The target is uridine kinase from Aquificota, an enzyme that phosphorylates uridine. The binder is a nanobody, modelled against a site made of two helices near the target's N-terminus and the loops that follow them.

Target sequence: MLKNILSNNLNKKILIMPVGLSGSGKTTLYKEISGDFDIEYISFDSIRIEMFEKKTGKKVKNKEDYREAFRFVSENKIKLLPVAKEKLLKTDKKIVYIDNTNLKRKSRNKFLCVADDFLKIAIFFEPDLKKCINRQFTQNRDKTVPVSVLLEQYRMIEPPELGEFDIIIRKRLKDGENCCNNWSFKRSR

Starting nanobody: EVQLVESGGGVVQPGRSLRLSCAASGFTFRAEAMHWVRQAPGKGLEWIGNIFVGGSTKYNPSLKSLVTISRDDSTNTLYLQMNSLRAEDTAIYYCARRGGGGPGDIEGLAYWGKGTLVTVSS

A model of the two together, with the target as the first chain:
Amino acid sequence: MLKNILSNNLNKKILIMPVGLSGSGKTTLYKEISGDFDIEYISFDSIRIEMFEKKTGKKVKNKEDYREAFRFVSENKIKLLPVAKEKLLKTDKKIVYIDNTNLKRKSRNKFLCVADDFLKIAIFFEPDLKKCINRQFTQNRDKTVPVSVLLEQYRMIEPPELGEFDIIIRKRLKDGENCCNNWSFKRSR
Amino acid sequence: EVQLVESGGGVVQPGRSLRLSCAASGFTFRAEAMHWVRQAPGKGLEWIGNIFVGGSTKYNPSLKSLVTISRDDSTNTLYLQMNSLRAEDTAIYYCARRGGGGPGDIEGLAYWGKGTLVTVSS
Repeated sequence: MLKNILSNNLNKKILIMPVGLSGSGKTTLYKEISGDFDIEYISFDSIRIEMFEKKTGKKVKNKEDYREAFRFVSENKIKLLPVAKEKLLKTDKKIVYIDNTNLKRKSRNKFLCVADDFLKIAIFFEPDLKKCINRQFTQNRDKTVPVSVLLEQYRMIEPPELGEFDIIIRKRLKDGENCCNNWSFKRSR
Repeated sequence: EVQLVESGGGVVQPGRSLRLSCAASGFTFRAEAMHWVRQAPGKGLEWIGNIFVGGSTKYNPSLKSLVTISRDDSTNTLYLQMNSLRAEDTAIYYCARRGGGGPGDIEGLAYWGKGTLVTVSS
């Protein structure tokens, strides 16, 4: 169980990278663990909002506000990766959670290469294309992802490997949210 | 079963300090964030703050300078230190724990103690 791993390793800094398709439950997992653990949350989405609110004084409260924040960052050519790396390097918190899709080794390495002193944990959300597509139509989601985007993500995904991470935890996508299952766990040396 | 038992309440003069305790049992205390909440007479619930696994804390901004939350994982005990107490701090004080999968705010708290009354009076 992830919570037990976290509880037992707070003598170290911990970096958590979920790897998976949009809609696989990466943000839901963060919300579940952040109730008990003090976590530095890093996502490009949250950085866009933060940069927009800081520079304009406006608050992002809904989807329209988020679209405005997205345009603001894009139009002003604000680079998100340096901000994300700065948060990772400067945090006083023991646990950092990078909530991006993290599909490719190259993308993950942009964070991993500056985290040598961290215990590095991948949470691999097993790519189940049928289930991910069904969830776009059967759940009340604020953000829906076009099927074409999910297909591209599925083609792009490079499973995390033990040479990359110290611990890999696999999570299967479930039908419905009612089951209290299936965190399969695999530990590297 | 989860049990939370607060103690240390009573009548205290304005300007004094008070430390409340919460004895926890029926769960792995060191693996759970713990919360303090209060309810003044005739008012709603007011979240005071929490202490995470590992001991870092988060406070209601309006109370941050007045309170300190700590924990002793070896004795399964949660503490609330309150300083410079005023009449407006008169309330029932509860310790609470989050329900599984719930948010880390007052709406996500599923397990509550009976509370301990603090009365700040001249």

On the target, one helix presents Lys3, Asn4, Ser7 and Asn8, with Leu10 just beyond it. The other ends in Ser34, Gly35 and Asp36 and leads into a loop bearing Phe37 and Asp38. Residues are numbered sequentially along each chain, not by an antibody scheme. Every structure and outcome here comes from computation, with nothing measured in an assay.

## Variant 1: position 52

In the binder's CDR2, Phe52 lies against target Asp36, Phe37 and Asp38. What happens with aspartate in place of Phe52?

Prediction: The variant is expected to be a far weaker binder than the start, which remains the running best. No reliable pose emerges, plausibly because a broad ring gives way to a negative charge beside two target aspartates.

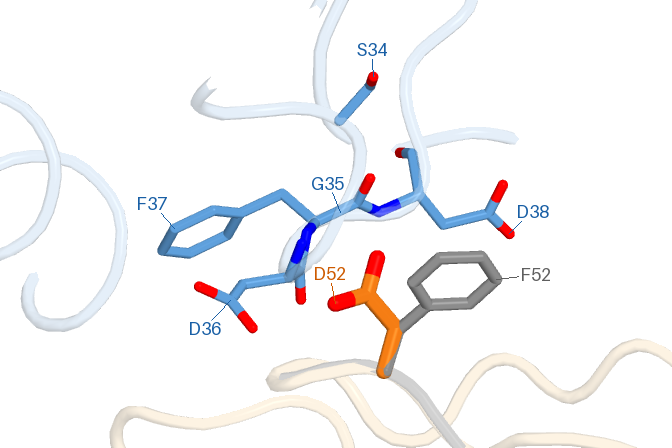
Aspartate (orange) in place of Phe52 (gray), laid onto the starting pose, with target Ser34 through Asp38 in blue. Only one of the repeated predictions is pictured each time, with dashes for its possible hydrogen bonds; a bond that most other predictions lack is treated as absent in the text.

## Variant 2: position 32

Glu32 of CDR1 sits near target Asp36, which shares its charge. How does tyrosine in place of Glu32 fare?

Prediction: The mutation is predicted to improve binding and is carried forward. Tyrosine only grazes Asp36, so the gain probably comes from relieving repulsion.

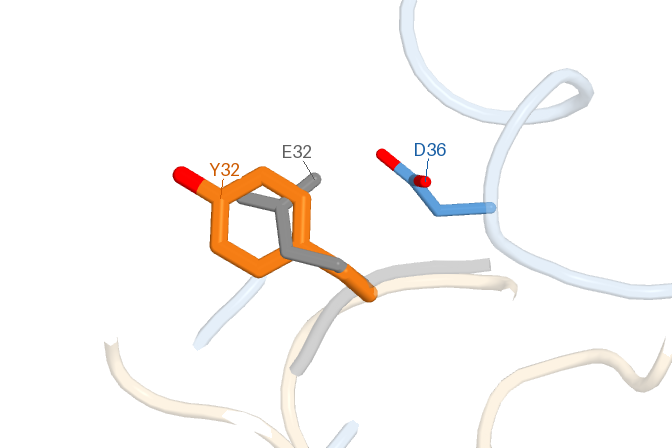
Tyrosine in place of Glu32, with target Asp36.

## Variant 3: position 56

Ser56 of CDR2 rests against target Asp38 and hydrogen-bonds to it. What does threonine in place of Ser56 do?

Prediction: Computed binding is essentially unchanged, and serine stays. Threonine makes both contacts, suggesting that its hydroxyl does the same job and its extra methyl adds little.

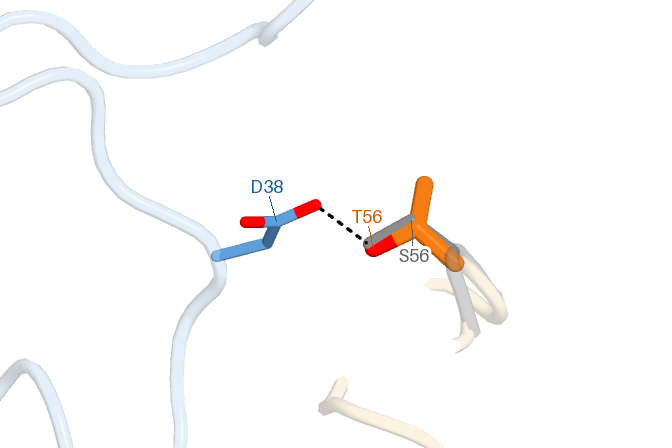
Threonine in place of Ser56, with target Asp38.

## Variant 4: position 30

Arg30 of CDR1 brushes target Ser7 and Asn8. What follows from histidine in place of Arg30?

Prediction: The variant roughly ties the running best in silico, so arginine remains. Histidine has no consistent contact with the target, and the light touch it gives up seems to matter little in this design.

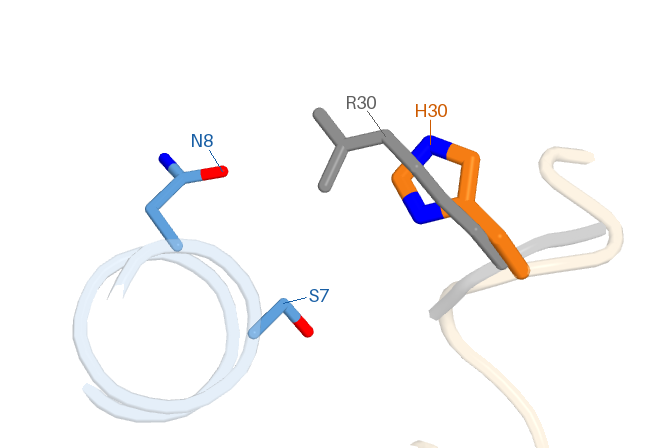
Histidine in place of Arg30, with target Ser7 and Asn8.

## Variant 5: position 33

Ala33 of CDR1 nestles against target Asp36 and hydrogen-bonds to it through its own backbone. What about lysine in place of Ala33?

Prediction: This is computed to be strongly unfavorable and is dropped. Lysine keeps both contacts and adds a hydrogen bond to the backbone of target Gly35, but binder Phe52 loses its packing against Asp36. The long side chain may crowd its neighbor, outweighing any attraction to the acid.

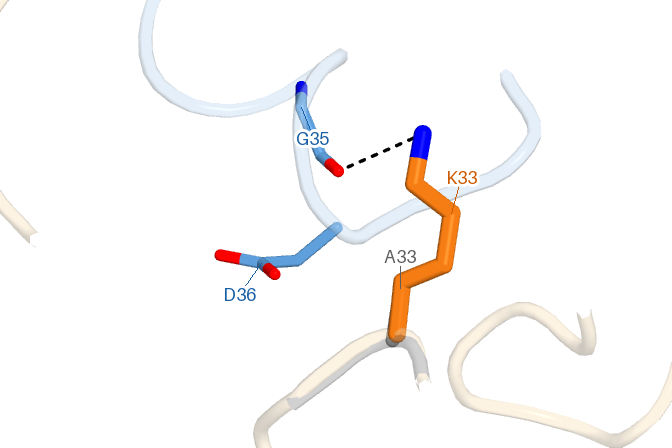
Lysine in place of Ala33, with target Gly35 and Asp36.

## Variant 6: position 52

The ring of binder Phe52 spans target Asp36, Phe37 and Asp38. How does flexible, nonpolar methionine in place of Phe52 compare?

Prediction: It underperforms in silico, and phenylalanine stays. Methionine lies against target Gly35 and Asp36, giving up Phe37 and Asp38. A slender chain apparently cannot cover the same surface as a flat ring.

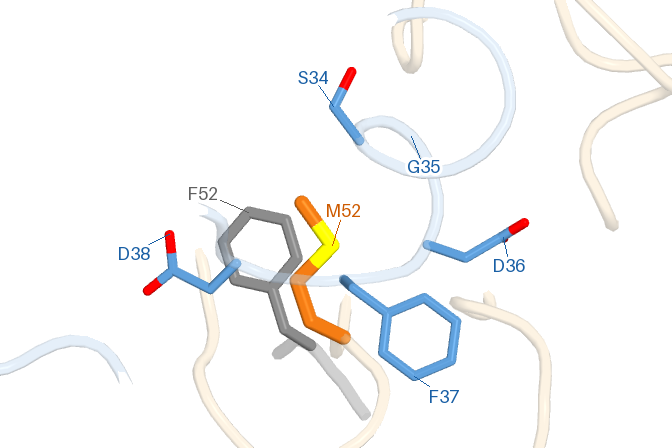
Methionine in place of Phe52, with target Ser34 through Asp38.

## Variant 7: position 33

Binder Ala33 meets target Asp36 through close packing and a backbone hydrogen bond. What comes of asparagine in place of Ala33?

Prediction: The mutation is predicted to impair binding and is set aside. The old contacts persist, and both the asparagine and binder Arg98 gain hydrogen bonds to the backbone of target Gly35. Yet binder Phe52 again loses Asp36, which suggests that extra bonds do not repay disturbed packing.

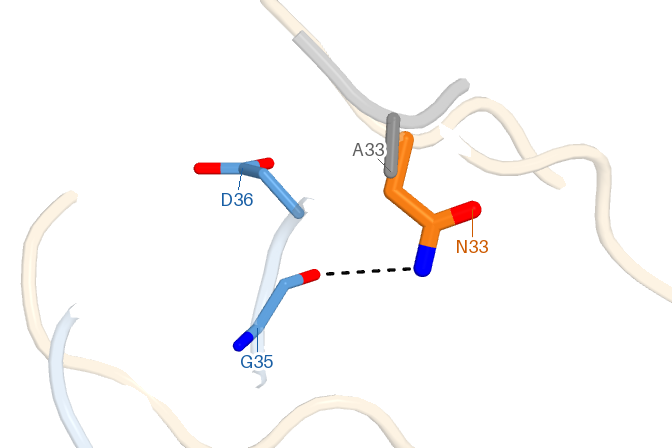
Asparagine in place of Ala33, with target Gly35 and Asp36.

## Variant 8: position 52

Binder Phe52 covers target Asp36 through Asp38. What is the effect of another aromatic ring, histidine in place of Phe52?

Prediction: A much weaker binder is expected, so the running best stands. Histidine touches the same three residues, leaving the loss unexplained by contacts. Its smaller, polar ring may be costlier to bury.

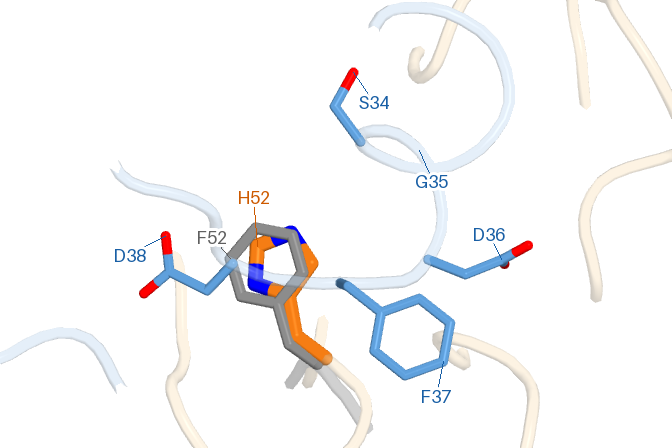
Histidine in place of Phe52, with target Ser34 through Asp38.

## Variant 9: position 33

Binder Ala33 touches target Asp36 and offers it a backbone hydrogen bond. How does proline in place of Ala33 perform?

Prediction: Proline is computed to be unfavorable, and alanine is retained. The packing survives but the hydrogen bond disappears, a likely cause of the loss, since proline has no backbone NH to donate.

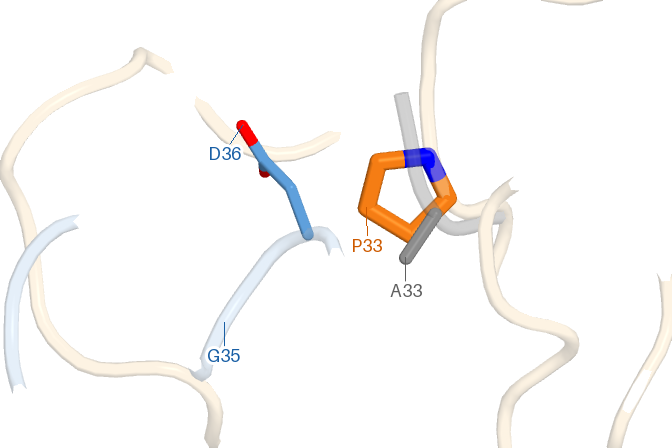
Proline in place of Ala33, with target Gly35 and Asp36.

## Variant 10: position 54

Gly54 of CDR2 makes only glancing contact with target Leu10. What does leucine in place of Gly54 bring?

Prediction: The variant underperforms the running best in silico and is not kept. Leucine reaches target Leu10 and Lys94, so the contacts alone do not account for the result. The loop may need a backbone shape that glycine adopts more easily.

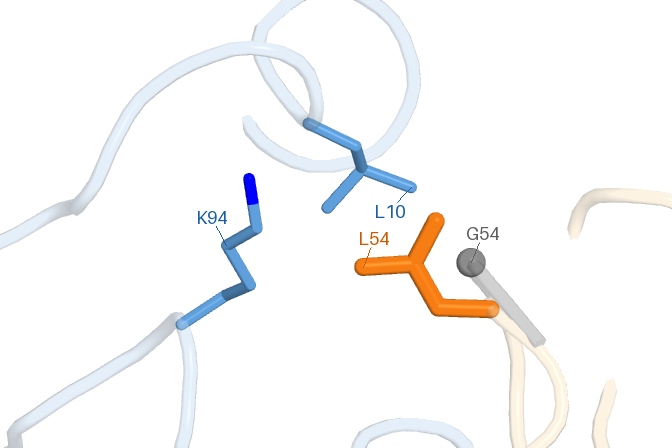
Leucine in place of Gly54, with target Leu10 and Lys94.

## Variant 11: position 52

Binder Phe52 contacts target Phe37 and the acids on either side, Asp36 and Asp38. What happens with positively charged lysine in place of Phe52?

Prediction: Lysine is predicted to impair binding, so phenylalanine remains. It touches Asp36 and Phe37 and hydrogen-bonds to the backbone of target Ser34, while binder Ala31 gains contact with target Lys3. However, it forms no salt bridge, and Asp38 loses both its packing here and its hydrogen bond from binder Ser56. Fit seems to matter more than complementary charge.

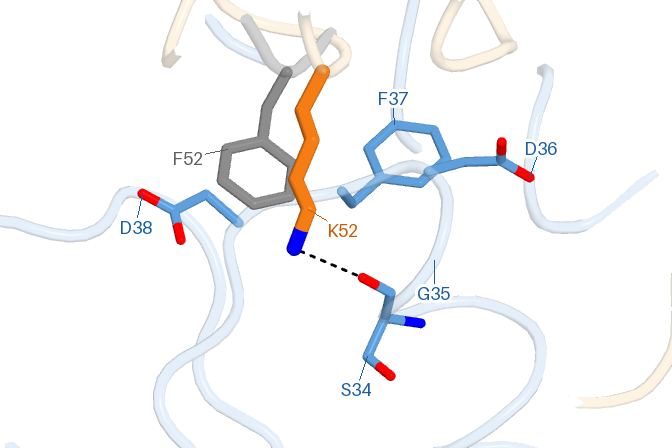
Lysine in place of Phe52, with target Ser34 through Asp38.

## Variant 12: position 32

Tyr32 of the running best scarcely reaches target Asp36. How does arginine in place of Tyr32 fare?

Prediction: The variant outperforms in silico and becomes the running best. Arginine lies against Asp36 and forms a salt bridge with it, and Gly102 of CDR3 gains a backbone-to-backbone hydrogen bond with target Lys31. The progression from acidic to neutral to basic points to charge as the likely driver.

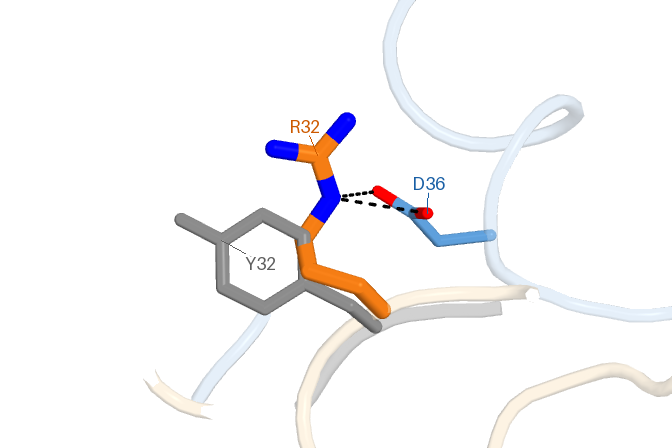
Arginine in place of Tyr32, with target Asp36.

## Variant 13: position 31

Ala31 of CDR1 has only marginal contact with target Asp36. What follows from leucine in place of Ala31?

Prediction: This variant is expected to be a stronger binder, and the mutation is carried forward. Leucine settles against target Lys3 and Asn4, and binder Arg30 gains hydrogen bonds to target Asn4 and Ser7. Engaging this helix appears to outweigh binder Arg32 now sitting near the similarly charged Lys3.

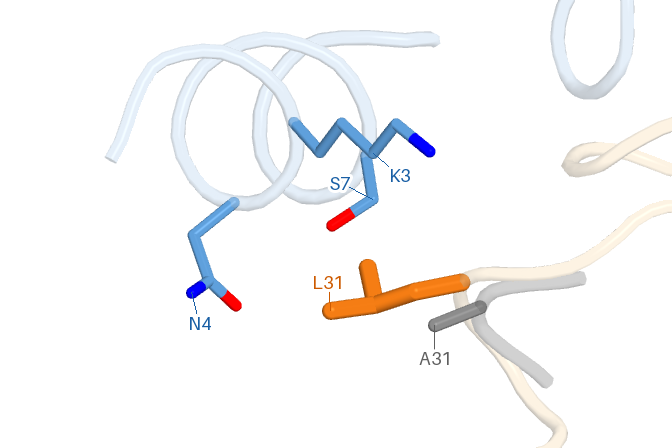
Leucine in place of Ala31, with target Lys3, Asn4 and Ser7.

## Variant 14: position 52

Binder Phe52 still lies across target Asp36, Phe37 and Asp38. What about branched, nonpolar leucine in place of Phe52?

Prediction: The mutation is computed to be unfavorable and is left behind. Leucine keeps Asp36 and Asp38 but misses Phe37, and binder Ser56 loses its hydrogen bond to Asp38. Hydrophobicity without the ring's shape is apparently not enough.

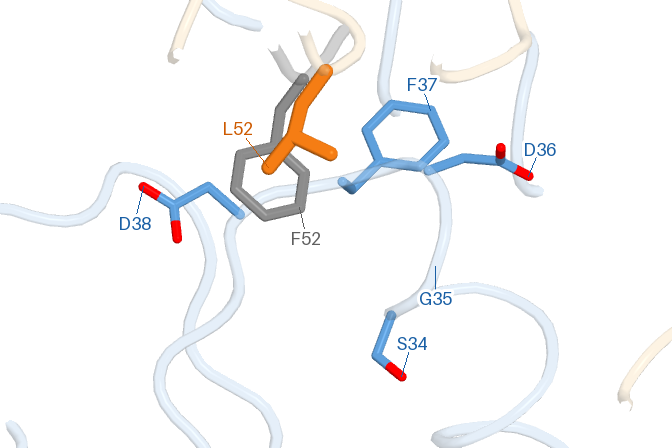
Leucine in place of Phe52, with target Ser34 through Asp38.

## Variant 15: position 53

Val53 of CDR2 now touches target Ser7, Asp36 and Phe37, and its backbone hydrogen-bonds to that of Asp36. What does tryptophan in place of Val53 do?

Prediction: It is predicted to impair binding severely, and valine stays. Tryptophan keeps the backbone bond, Ser7 and Phe37, but trades packing against Asp36 for target Leu10, while binder Phe52 picks up target Gly35. Binder Arg30 and Leu31 both lose target Asn4, suggesting that the bulky ring nudges CDR1 away from that helix.

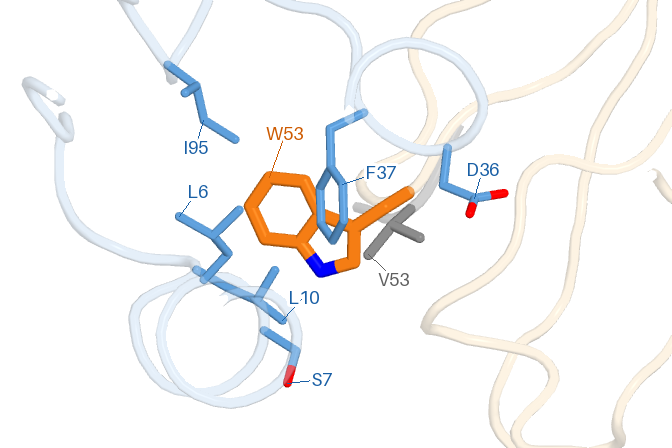
Tryptophan in place of Val53, with target residues including Ser7, Leu10, Asp36 and Phe37.

## Variant 16: position 104

Gly104 of CDR3 makes no lasting contact with the target. What is the effect of proline in place of Gly104?

Prediction: Expected binding is about the same, and glycine is kept. Proline makes no consistent contact either, so stiffening this spot seems to have little bearing on the interface.

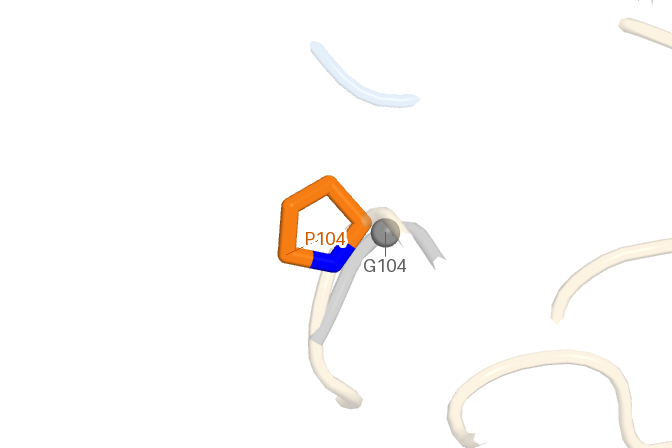
Proline in place of Gly104, with no target residue near enough to draw.

## What this target wants

The best design overall is variant 13, with leucine in place of Ala31 and arginine in place of the original Glu32. It is predicted to bind far better than the start.

Final nanobody: EVQLVESGGGVVQPGRSLRLSCAASGFTFRLRAMHWVRQAPGKGLEWIGNIFVGGSTKYNPSLKSLVTISRDDSTNTLYLQMNSLRAEDTAIYYCARRGGGGPGDIEGLAYWGKGTLVTVSS

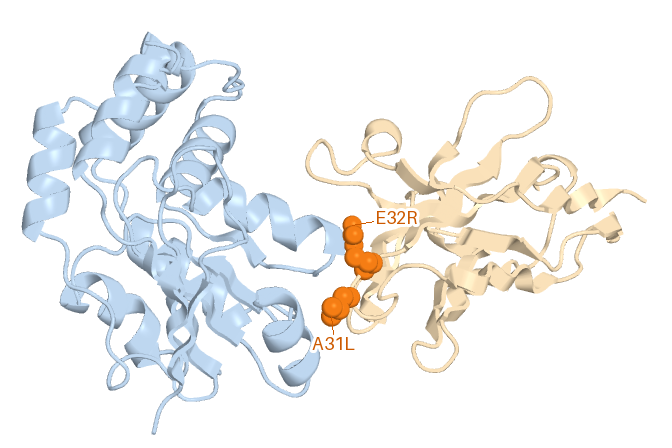
The final complex, with the target pale blue, the binder pale orange and the mutated side chains, Leu31 and Arg32, as orange spheres.

The predictions favor a binder organized around target Asp36, which receives a salt bridge from binder Arg32 and hydrogen bonds from the backbones of Ala33 and Val53. At binder position 32, arginine is preferred to tyrosine, and tyrosine to an acid. Position 52 favors phenylalanine, whose flat, nonpolar ring spans target Asp36 through Asp38. Methionine, leucine and lysine fall short there, and histidine and aspartate fall far short.

Around that core, the predictions favor leucine over alanine at binder position 31, against target Lys3 and Asn4. With it, binder Arg30 hydrogen-bonds to target Asn4 and Ser7, though no variant isolates the value of those bonds. Either serine or threonine at binder position 56 suits target Asp38. Binder Arg98 rests against target Gly35, but its preferences are untested.

The predictions argue against larger side chains at binder positions 33, 53 and 54, where alanine, valine and glycine beat every replacement tried, and against proline at 33. A new contact appears to be a poor trade when it disturbs the packing around target Asp36 or the hold on the N-terminal helix.